The binder, an antibody Fv, covered a surface of a phage tail protein from Pseudomonas sp. PA15(2017) built around a short loop carrying serine, proline, leucine and glutamine, with a hydrophobic patch beside it. All structures and outcomes here were computed, and none was tested by experiment.

Target sequence: MISIKLSPFRGDQPAPSVSTNGFALTINGEVFDFSPLQDGQALPATAVNSEWFTDEITRAGDTLFVTLRLPYGLNPSDAVAFPDPIRVTKAGTVKLPLDAGPDLAELPWPVDGEEAP

Starting design: VH: EVQLQESGPSLVKPSQTLSLTCSVTGDSVTSGAWSWIRKFPGNKLEYMGYIFLLDLTSYHPSLKSRISITRDTSKNQHYLQLSSVTTEDTATYYCANNFPDYWGEGTLVTVSA VL: DIVLTQSPATLSVTPGDSVSLSCRASQSSSNSLHWYQQKSHESPRLLIKYTTTLESGIPSRFSGSGSGTDFTLSINSVETEDFGMYFCQQWSSSLMTFGGGTKLEIK

In silico complex, binder last:
């Protein structure tokens, strides 16, 4: 299991794509495999060649604990400003809290029944 | 692509220390984990141990009193030392990266009087 | 220690056959299981990571499945280049272990 704590920071960059498999995290297509980190061991974030990791990476039992930076823009929602930890028990994409940019499918369209793109 | 090549003696006498070198190209030994695995006669594989970030090491419990895995970043190499060998240590020794993603070609080490 | 038991020890097949190789773990504390191929006079090669993830460059006829204590490597339509030894591997919090292997040979 991976426990992901999110650390919000003010930035204009998009939130990262995150997926997991075992004790490996893939962030924006780059793989960080922490399988070598044993129960009771820790690494400082500076030992990892990625600015997405902040705080210590620790292993306790079968759980890996990481903290990832989460960018927010002006007027973030509560989900982005005060994110809950994410518990990951299966391989696959990790859904991060996001403030939506313009969603073209949800843009208002004309009242006269014309469809917007 | 990562390439790994083992080097060292092919014959070692009982009670001596087996010393092997793994030369790495295509990646730096300063990143990730660097490991040793051996294959005994009869096709049995044993994961001997590894060295990870900040020189964190992990060794097979049965080898812990006589194994050492180290690295030299200036030569881009990592090393196996296995002390007090017996004929039961006769095996093909592989170096590898991670758990493992890439394996070296392997080197047969025979322990014989 | 987690013991991995591979069966059968030897599997004799004709090219074109589809086969399944079994790996059973003695306990379910393993987070994931990996599969390796070793052909005669070659180094082992990683096929499958984390039970199901096909390694880059490995043919799609290989697939992995399973959970808990029971894991399977499947080969759809065996080719002549596929004959050799197959090993499963698991890791635990302090120890990595290999299965005893399955020899895939031509009938």
């Amino acid at each position: 299991m991976i426990s992901i704590k999110l650390s919000p920071f003010r930035g204009d960059q998009p939130a990262p794509s995150v997926s997991t498999n075992g004790f490996a995290l893939t962030i924006n297509g780059e793989v960080f495999d922490f399988s070598p980190l044993q129960d009771g061991q820790a690494l400082p974030a500076t030992a990892v060649n990625s600015e997405w990791f902040t705080d210590e990476i620790t292993r306790a039992g079968d759980t890996l604990f990481v903290t990832l930076r989460l960018p927010y823009g002006l007027n973030p929602s509560d989900a982005v400003a005060f994110p809950d930890p994410i518990r990951v028990t299966k391989a696959g994409t990790v859904k991060l809290p996001l403030d939506a940019g313009p969603d073209l499918a949800e843009l208002p369209w004309p009242v006269d029944g014309e469809e917007a793109p | 692509e990562v390439q790994l090549q083992e080097s060292g003696p092919s014959l070692v006498k009982p009670s001596q220390t087996l010393s092997l070198t793994c030369s790495v190209t295509g990646d730096s030994v300063t990143s990730g984990a660097w490991s040793w695995i051996r294959k005994f006669p009869g096709n049995k594989l044993e994961y001997m141990g590894y060295i990870f970030l900040l020189d964190l090491t992990s060794y097979h419990p049965s080898l812990k009193s006589r194994i050492s895995i180290t690295r030299d970043t200036s030569k881009n190499q990592h090393y196996l030392q296995l002390s007090s060998v017996t004929t039961e240590d006769t095996a093909t020794y592989y170096c590898a990266n991670n758990f493992p993603d890439y394996w070296g070609e392997g080197t047969l080490v025979t322990v014989s009087a | 220690d987690i013991v991995l038991t591979q069966s059968p020890a030897t599997l004799s097949v004709t090219p074109g056959d589809s086969v399944s190789l079994s790996c059973r773990a003695s306990q379910s504390s393993s987070n994931s299981l990996h599969w390796y191929q070793q052909k005669s006079h070659e180094s082992p090669r990683l096929l499958i990571k984390y039970t199901t993830t096909l390694e880059s460059g490995i043919p799609s006829r290989f697939s992995g499945s399973g959970s808990g204590t029971d894991f399977t490597l499947s080969i759809n339509s065996v080719e002549t280049e596929d004959f050799g030894m197959y090993f499963c591997q698991q890791w635990s919090s302090s120890l990595m272990t290999f299965g005893g292997g399955t020899k895939l040979e031509i009938k």

Numbering is sequential along each chain and follows no antibody scheme. Binder residues are marked VH or VL, and all others belong to the target.

At the start, VH Ala33, Tyr50 and Phe52 gathered around the target's Pro36, while VH Phe52, Leu53 and Leu54 met its Leu43. VH Phe99 and VL Trp91 lay against Ser35, and VL Tyr50 and Thr53 reached toward Asn21.

## Round 1: VH N98F

VH Asn98, in CDR-H3, had no steady contact with the target. With phenylalanine there, predicted binding was improved, and the edit was kept. The ring packed on Ser35 and Pro36, although VL Tyr50 lost its hydrogen bond to Ser35. Aromatic rings sit well against proline, which probably outweighed that loss.

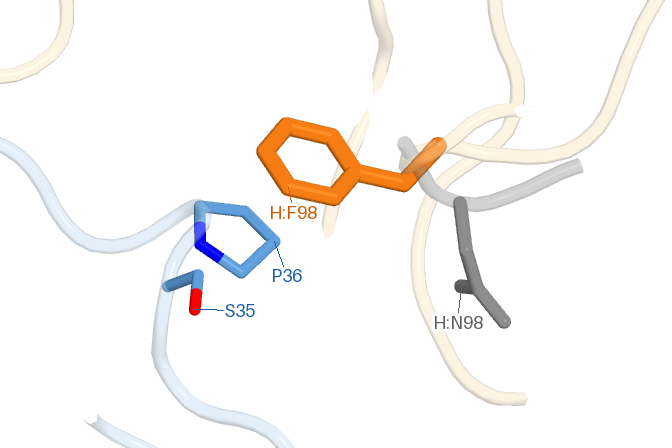
VH N98F beside Ser35 and Pro36, with the old side chain gray, the new one orange and target residues blue. Throughout, dashed lines are the polar contacts of just the one model drawn; the discussion ignores those that don't recur across predictions.

## Round 2: VH L54G

VH Leu54, in CDR-H2, rested on Leu43, Pro44 and Ala47. The glycine variant scored above the running best and replaced it. Glycine only grazed Leu43 and Ala47, VH Phe52 left Leu43, and a hydrogen bond to Gln38 passed from VH Ser58 to VH Tyr50. These contacts do not explain the gain, though glycine may have eased crowding or suited the loop's turn.

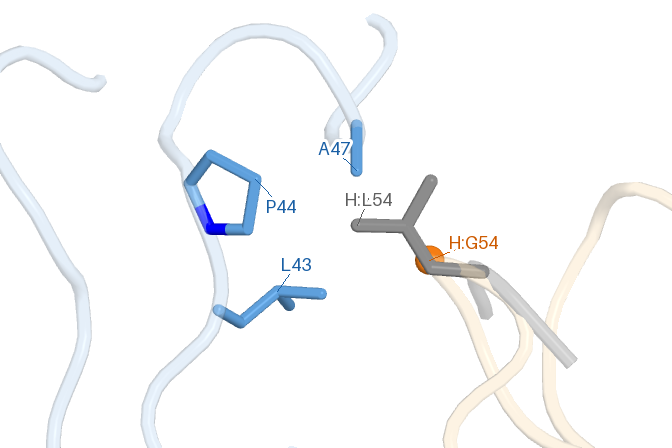
VH L54G with Leu43, Pro44 and Ala47.

## Round 3: VH G54I

Isoleucine replaced VH Gly54, which had only brushed Leu43 and Ala47. Predicted binding was much weaker, so glycine stayed. The model could not place the binder with confidence. Both leucine and isoleucine fell behind glycine, suggesting that bulk fits poorly here, especially when it branches next to the backbone.

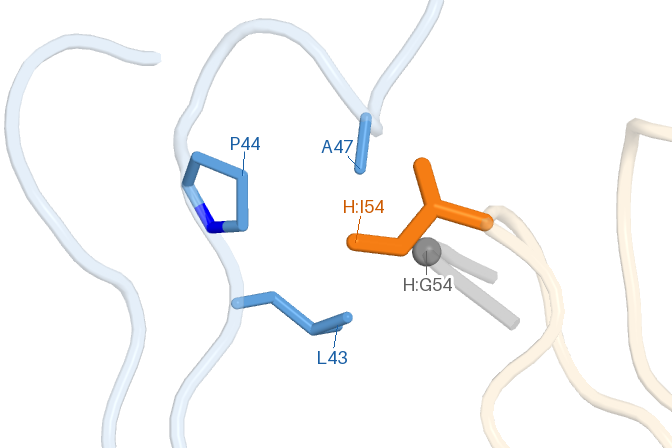
VH G54I with Leu43, Pro44 and Ala47.

## Round 4: VH S58N and VL L33F/S93K

VH Ser58 and VL Ser93 each made slight contact with Gln38, while VL Leu33 had no steady target partner. The triple variant was predicted to bind better, and all three edits went forward. VH Asn58 packed on Gln38 and hydrogen-bonded to Gln41, and VH Phe52 regained Leu43. Neither new VL residue held a contact. An amide pairs naturally with glutamines, but this round alone could not apportion credit.

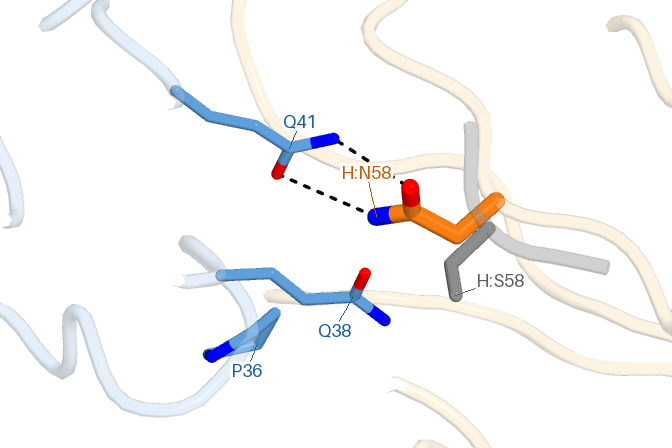
VH S58N with Pro36, Gln38 and Gln41.

## Round 5: VH L56S

VH Leu56 lay against Gln41 and Leu43. Changing it to serine sharply reduced predicted binding, and the edit was dropped. No reliable pose emerged. A small polar side chain presumably could not cover Leu43 as leucine had.

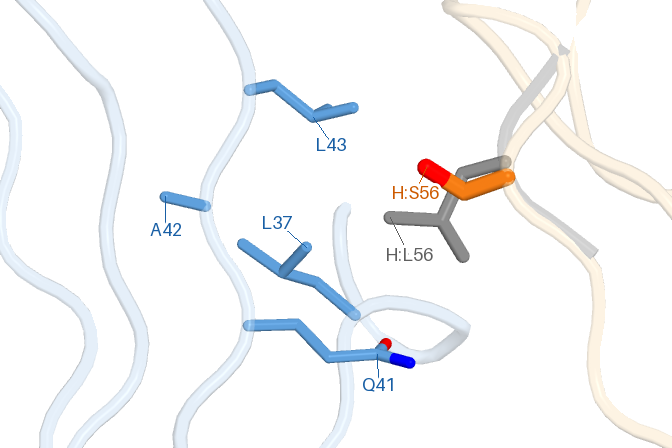
VH L56S laid onto the earlier design's pose, with Leu37, Gln41, Ala42 and Leu43.

## Round 6: VH A33W/Y50W/F52K

All three original residues touched Pro36. VH Tyr50 also hydrogen-bonded to its backbone and to Gln38, and VH Phe52 extended to Phe34, Leu37 and Leu43. The variant scored far below the running best and was set aside. Its placement was uncertain. Crowding by the tryptophans, loss of the tyrosine hydroxyl and a charge on a hydrophobic patch could each have contributed.

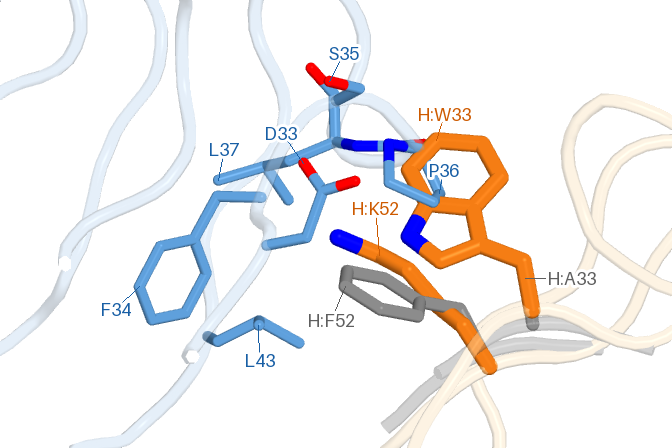
VH F52K and A33W laid onto the earlier design's pose, with Asp33, Phe34, Ser35, Pro36, Leu37 and Leu43.

## Round 7: VH F98R

Arginine took the place of VH Phe98, which sat on Ser35 and Pro36. This design was predicted to bind much worse, so phenylalanine remained. Arginine made only glancing contact with Asp33, and the pose shifted. VL Tyr50 recovered its bond to Ser35 and VL Trp91 met Pro36, but VH Leu56 came off Leu43. As with asparagine, a polar side chain seemed a poor substitute for the ring, even with an acidic residue nearby.

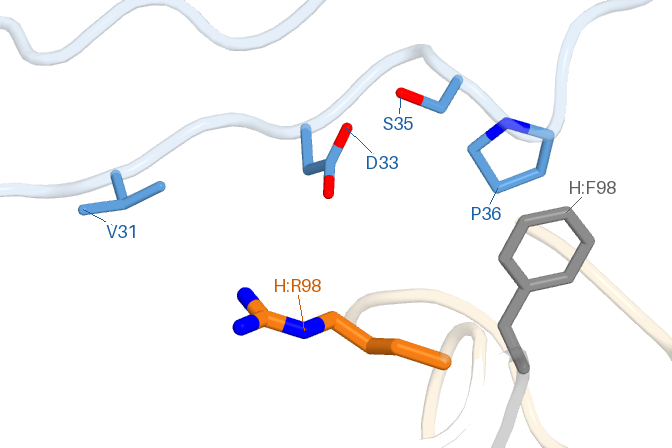
VH F98R with Val31, Asp33, Ser35 and Pro36.

## Round 8: VH F52M/N58Y/F98Y

VH Phe52 covered Phe34, Pro36, Leu37 and Leu43, VH Asn58 engaged Gln38 and Gln41, and VH Phe98 lay on Ser35 and Pro36. Predicted binding was greatly reduced, and none of the edits was kept. The model settled on no dependable pose. Methionine and tyrosine are mild substitutes for phenylalanine, but three contact positions changed together, so the cause remained unclear.

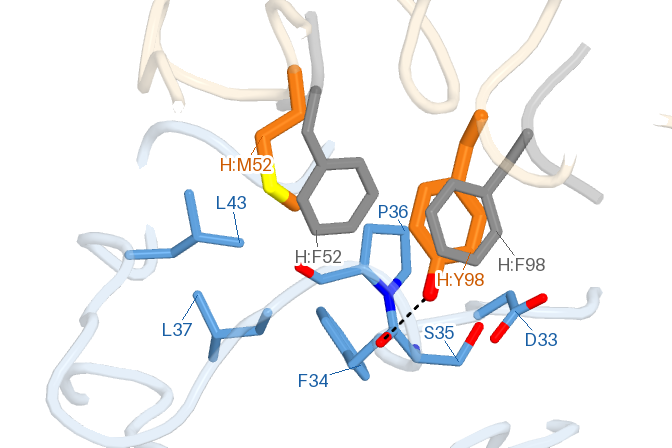
VH F52M and F98Y with Asp33, Phe34, Ser35, Pro36, Leu37 and Leu43.

## Round 9: VH Y50S

VH Tyr50 packed on Pro36 and hydrogen-bonded to that residue's backbone and to Gln38. With serine, predicted binding was far weaker, and tyrosine was retained. The complex had no well-defined arrangement. Serine keeps a hydroxyl, but it lacks the ring and is probably too short to reach the same partners.

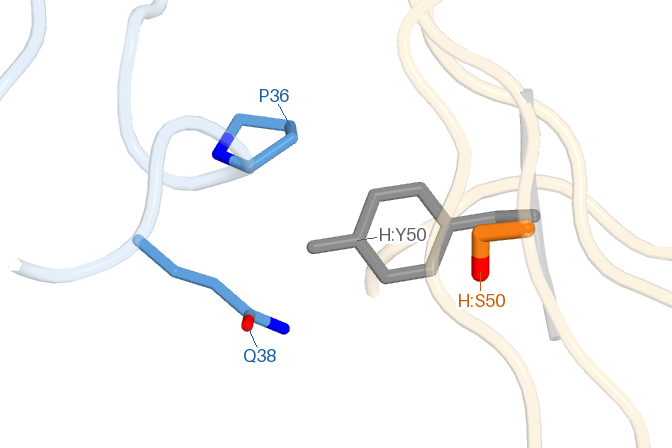
VH Y50S laid onto the earlier design's pose, with Pro36 and Gln38.

## Round 10: VH F52W/L56D and VL S94T

VH Phe52 spanned Phe34, Pro36, Leu37 and Leu43, VH Leu56 touched Gln41 and Leu43, and VL Ser94 skimmed Gln38. The combination scored well below the running best and was discarded. It could not be positioned reliably. Aspartate against Leu43 was a plausible cause, given the serine result in round 5, although the other edits may have shared the blame.

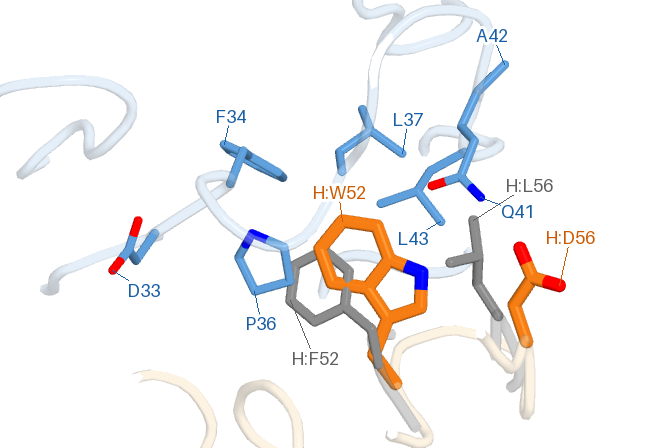
VH F52W and L56D laid onto the earlier design's pose, with Asp33, Phe34, Pro36, Leu37, Gln41, Ala42 and Leu43.

## Round 11: VH N58S and VL S29V/S94G

VH Asn58 bridged Gln38 and Gln41, VL Ser94 lightly touched Gln38, and VL Ser29 had no steady contact. Predicted binding was reduced, and the running best stood. VH Ser58 and the backbone of VL Gly94 each hydrogen-bonded to Gln38, while VL Val29 stayed clear of the target. The bond from position 58 to Gln41 was gone and VH Phe52 slipped off Leu43, losses that may have outweighed the new bonds.

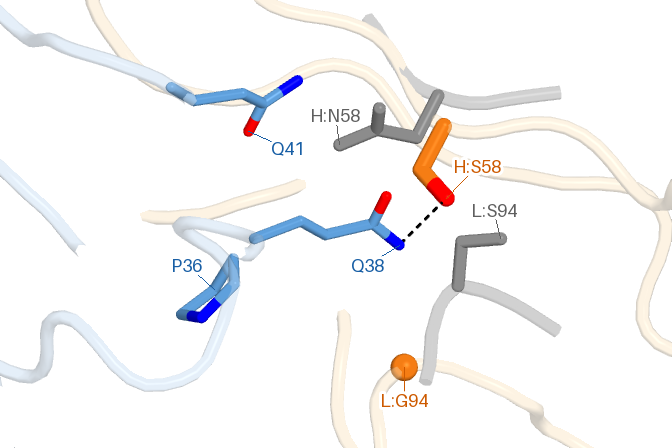
VH N58S and VL S94G with Pro36, Gln38 and Gln41.

## Round 12: VH L53A

VH Leu53 packed on Leu43. The alanine variant was predicted to bind worse and was not taken forward. Alanine still touched Leu43, but its single methyl group likely buried less of the hydrophobic surface.

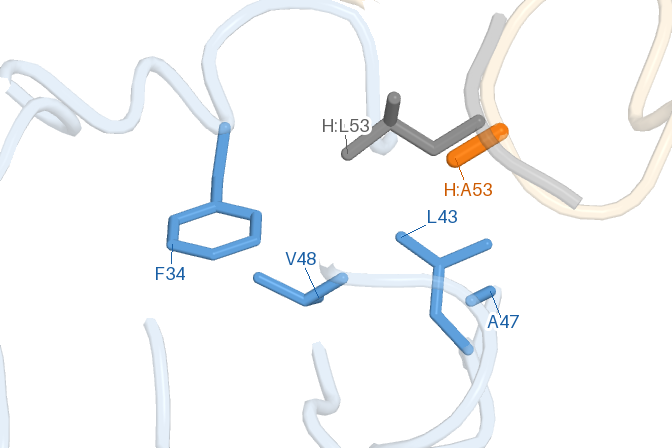
VH L53A with Phe34, Leu43, Ala47 and Val48.

## Round 13: VH L53Y

The same VH Leu53, whose partner was Leu43, was changed to tyrosine. Predicted binding was stronger, and this design became the running best. The ring kept Leu43 and added Phe34, Ala47 and Val48. The order of alanine, leucine and then tyrosine suggested that this position gained from covering more of the patch.

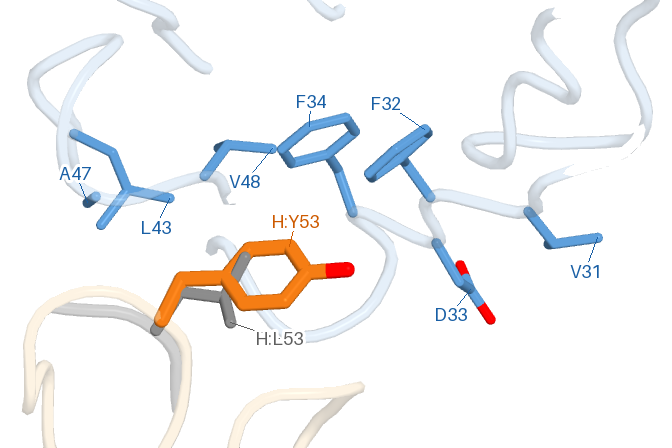
VH L53Y with Val31, Phe32, Asp33, Phe34, Leu43, Ala47 and Val48.

## Round 14: VH N58S

VH Asn58, which packed on Gln38 and hydrogen-bonded to Gln41, was changed to serine on its own. The variant scored far below the running best, so asparagine stayed. Serine bonded to Gln38 but no longer reached Gln41. This isolated the value of asparagine, probably its ability to engage both glutamines, and made it a likely contributor in rounds 4 and 11.

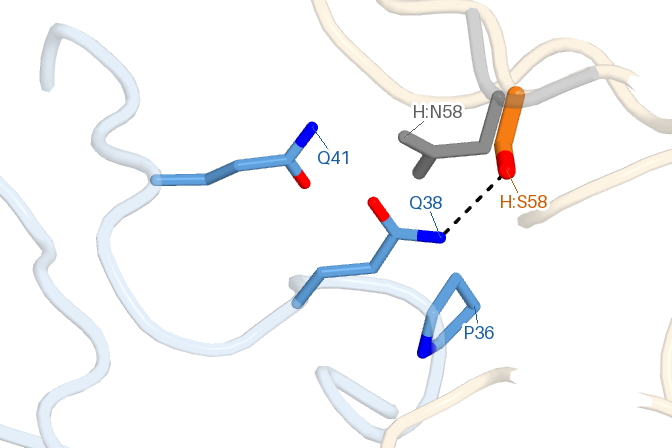
VH N58S with Pro36, Gln38 and Gln41.

## Round 15: VH A33M

VH Ala33, in CDR-H1, sat against Pro36. Methionine left predicted binding much weaker and was rejected. It still touched Pro36, and contacts appeared between VH Phe98 and Asp33 and between VL Trp91 and Ser35. The contacts gave no clear reason for the drop, though a longer side chain may have crowded the proline.

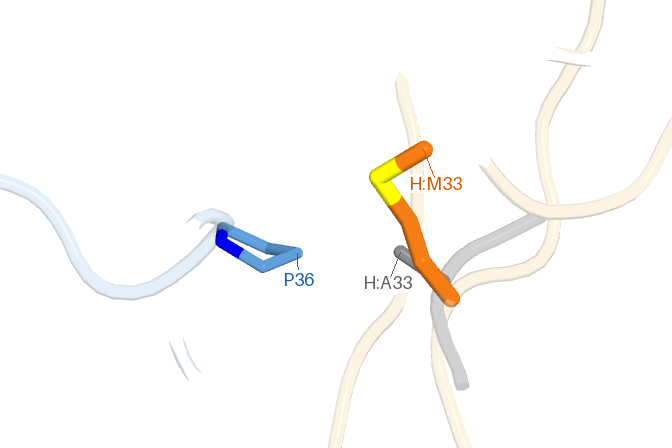
VH A33M with Pro36.

## Round 16: VH Y50I

By now VH Tyr50 had lost its bond to Gln38, but it still packed on Pro36 and hydrogen-bonded to its backbone. The isoleucine variant was predicted to bind far worse, leaving the running best in place. No trustworthy pose was found. Neither a hydrophobic side chain nor a short hydroxyl had substituted for tyrosine, suggesting that ring and hydroxyl worked together.

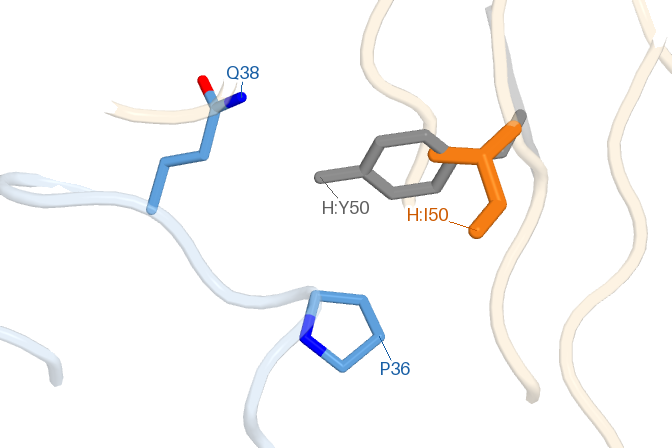
VH Y50I laid onto the earlier design's pose, with Pro36 and Gln38.

## Round 17: VL W91T

VL Trp91, in CDR-L3, made only marginal contact with Gln38 at this stage. Threonine greatly reduced predicted binding, and tryptophan was kept. The model was unsure where the binder sat. So slight a contact does not explain this, but tryptophan may have supported neighbouring loops where VH and VL meet.

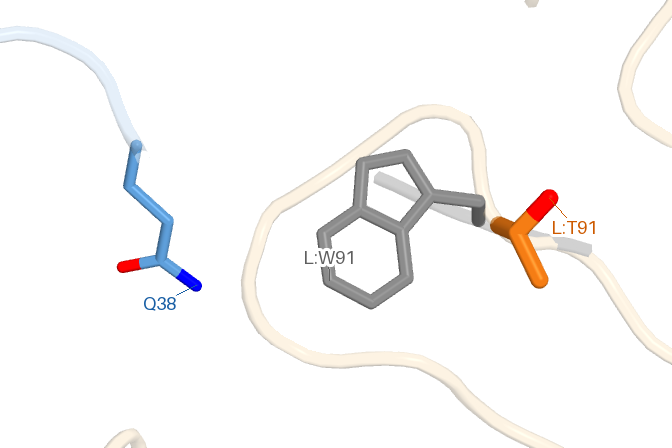
VL W91T laid onto the earlier design's pose, with Gln38.

## The final design

The best design overall came from round 13 and carried VH L53Y/L54G/S58N/N98F and VL L33F/S93K. It was predicted to bind far better than the start, with a confidently modelled interface.

Final design: VH: EVQLQESGPSLVKPSQTLSLTCSVTGDSVTSGAWSWIRKFPGNKLEYMGYIFYGDLTNYHPSLKSRISITRDTSKNQHYLQLSSVTTEDTATYYCANFFPDYWGEGTLVTVSA VL: DIVLTQSPATLSVTPGDSVSLSCRASQSSSNSFHWYQQKSHESPRLLIKYTTTLESGIPSRFSGSGSGTDFTLSINSVETEDFGMYFCQQWSKSLMTFGGGTKLEIK

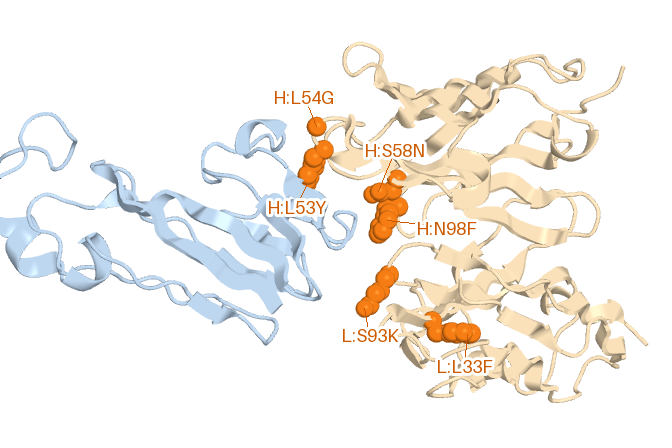
The whole final complex, with the target pale blue, the binder pale orange and side chains that differ from the start as orange spheres.

## What the target wants

The predictions favored enclosing the target's Pro36 with a small VH Ala33 and the rings of VH Tyr50, Phe52 and Phe98, with Tyr50 also hydrogen-bonding to the proline's backbone. Over the patch around Phe34, Leu43, Ala47 and Val48, they favored a broad aromatic at VH 53, leucine at VH 56 and glycine at VH 54. VH Phe52 linked the two areas, though it was never changed alone.

At the polar edge, they favored VH Asn58 spanning Gln38 and Gln41, while the backbone of VL Ser94 supplied a hydrogen bond to Gln38. VL Trp91 was worth keeping despite its sparse contact. The two retained VL edits had no demonstrated benefit of their own.

The predictions argued against bulk at VH 33 or 54, small side chains at VH 53 or 58, replacing VH Tyr50, and polar or charged residues in place of VH Leu56 or Phe98.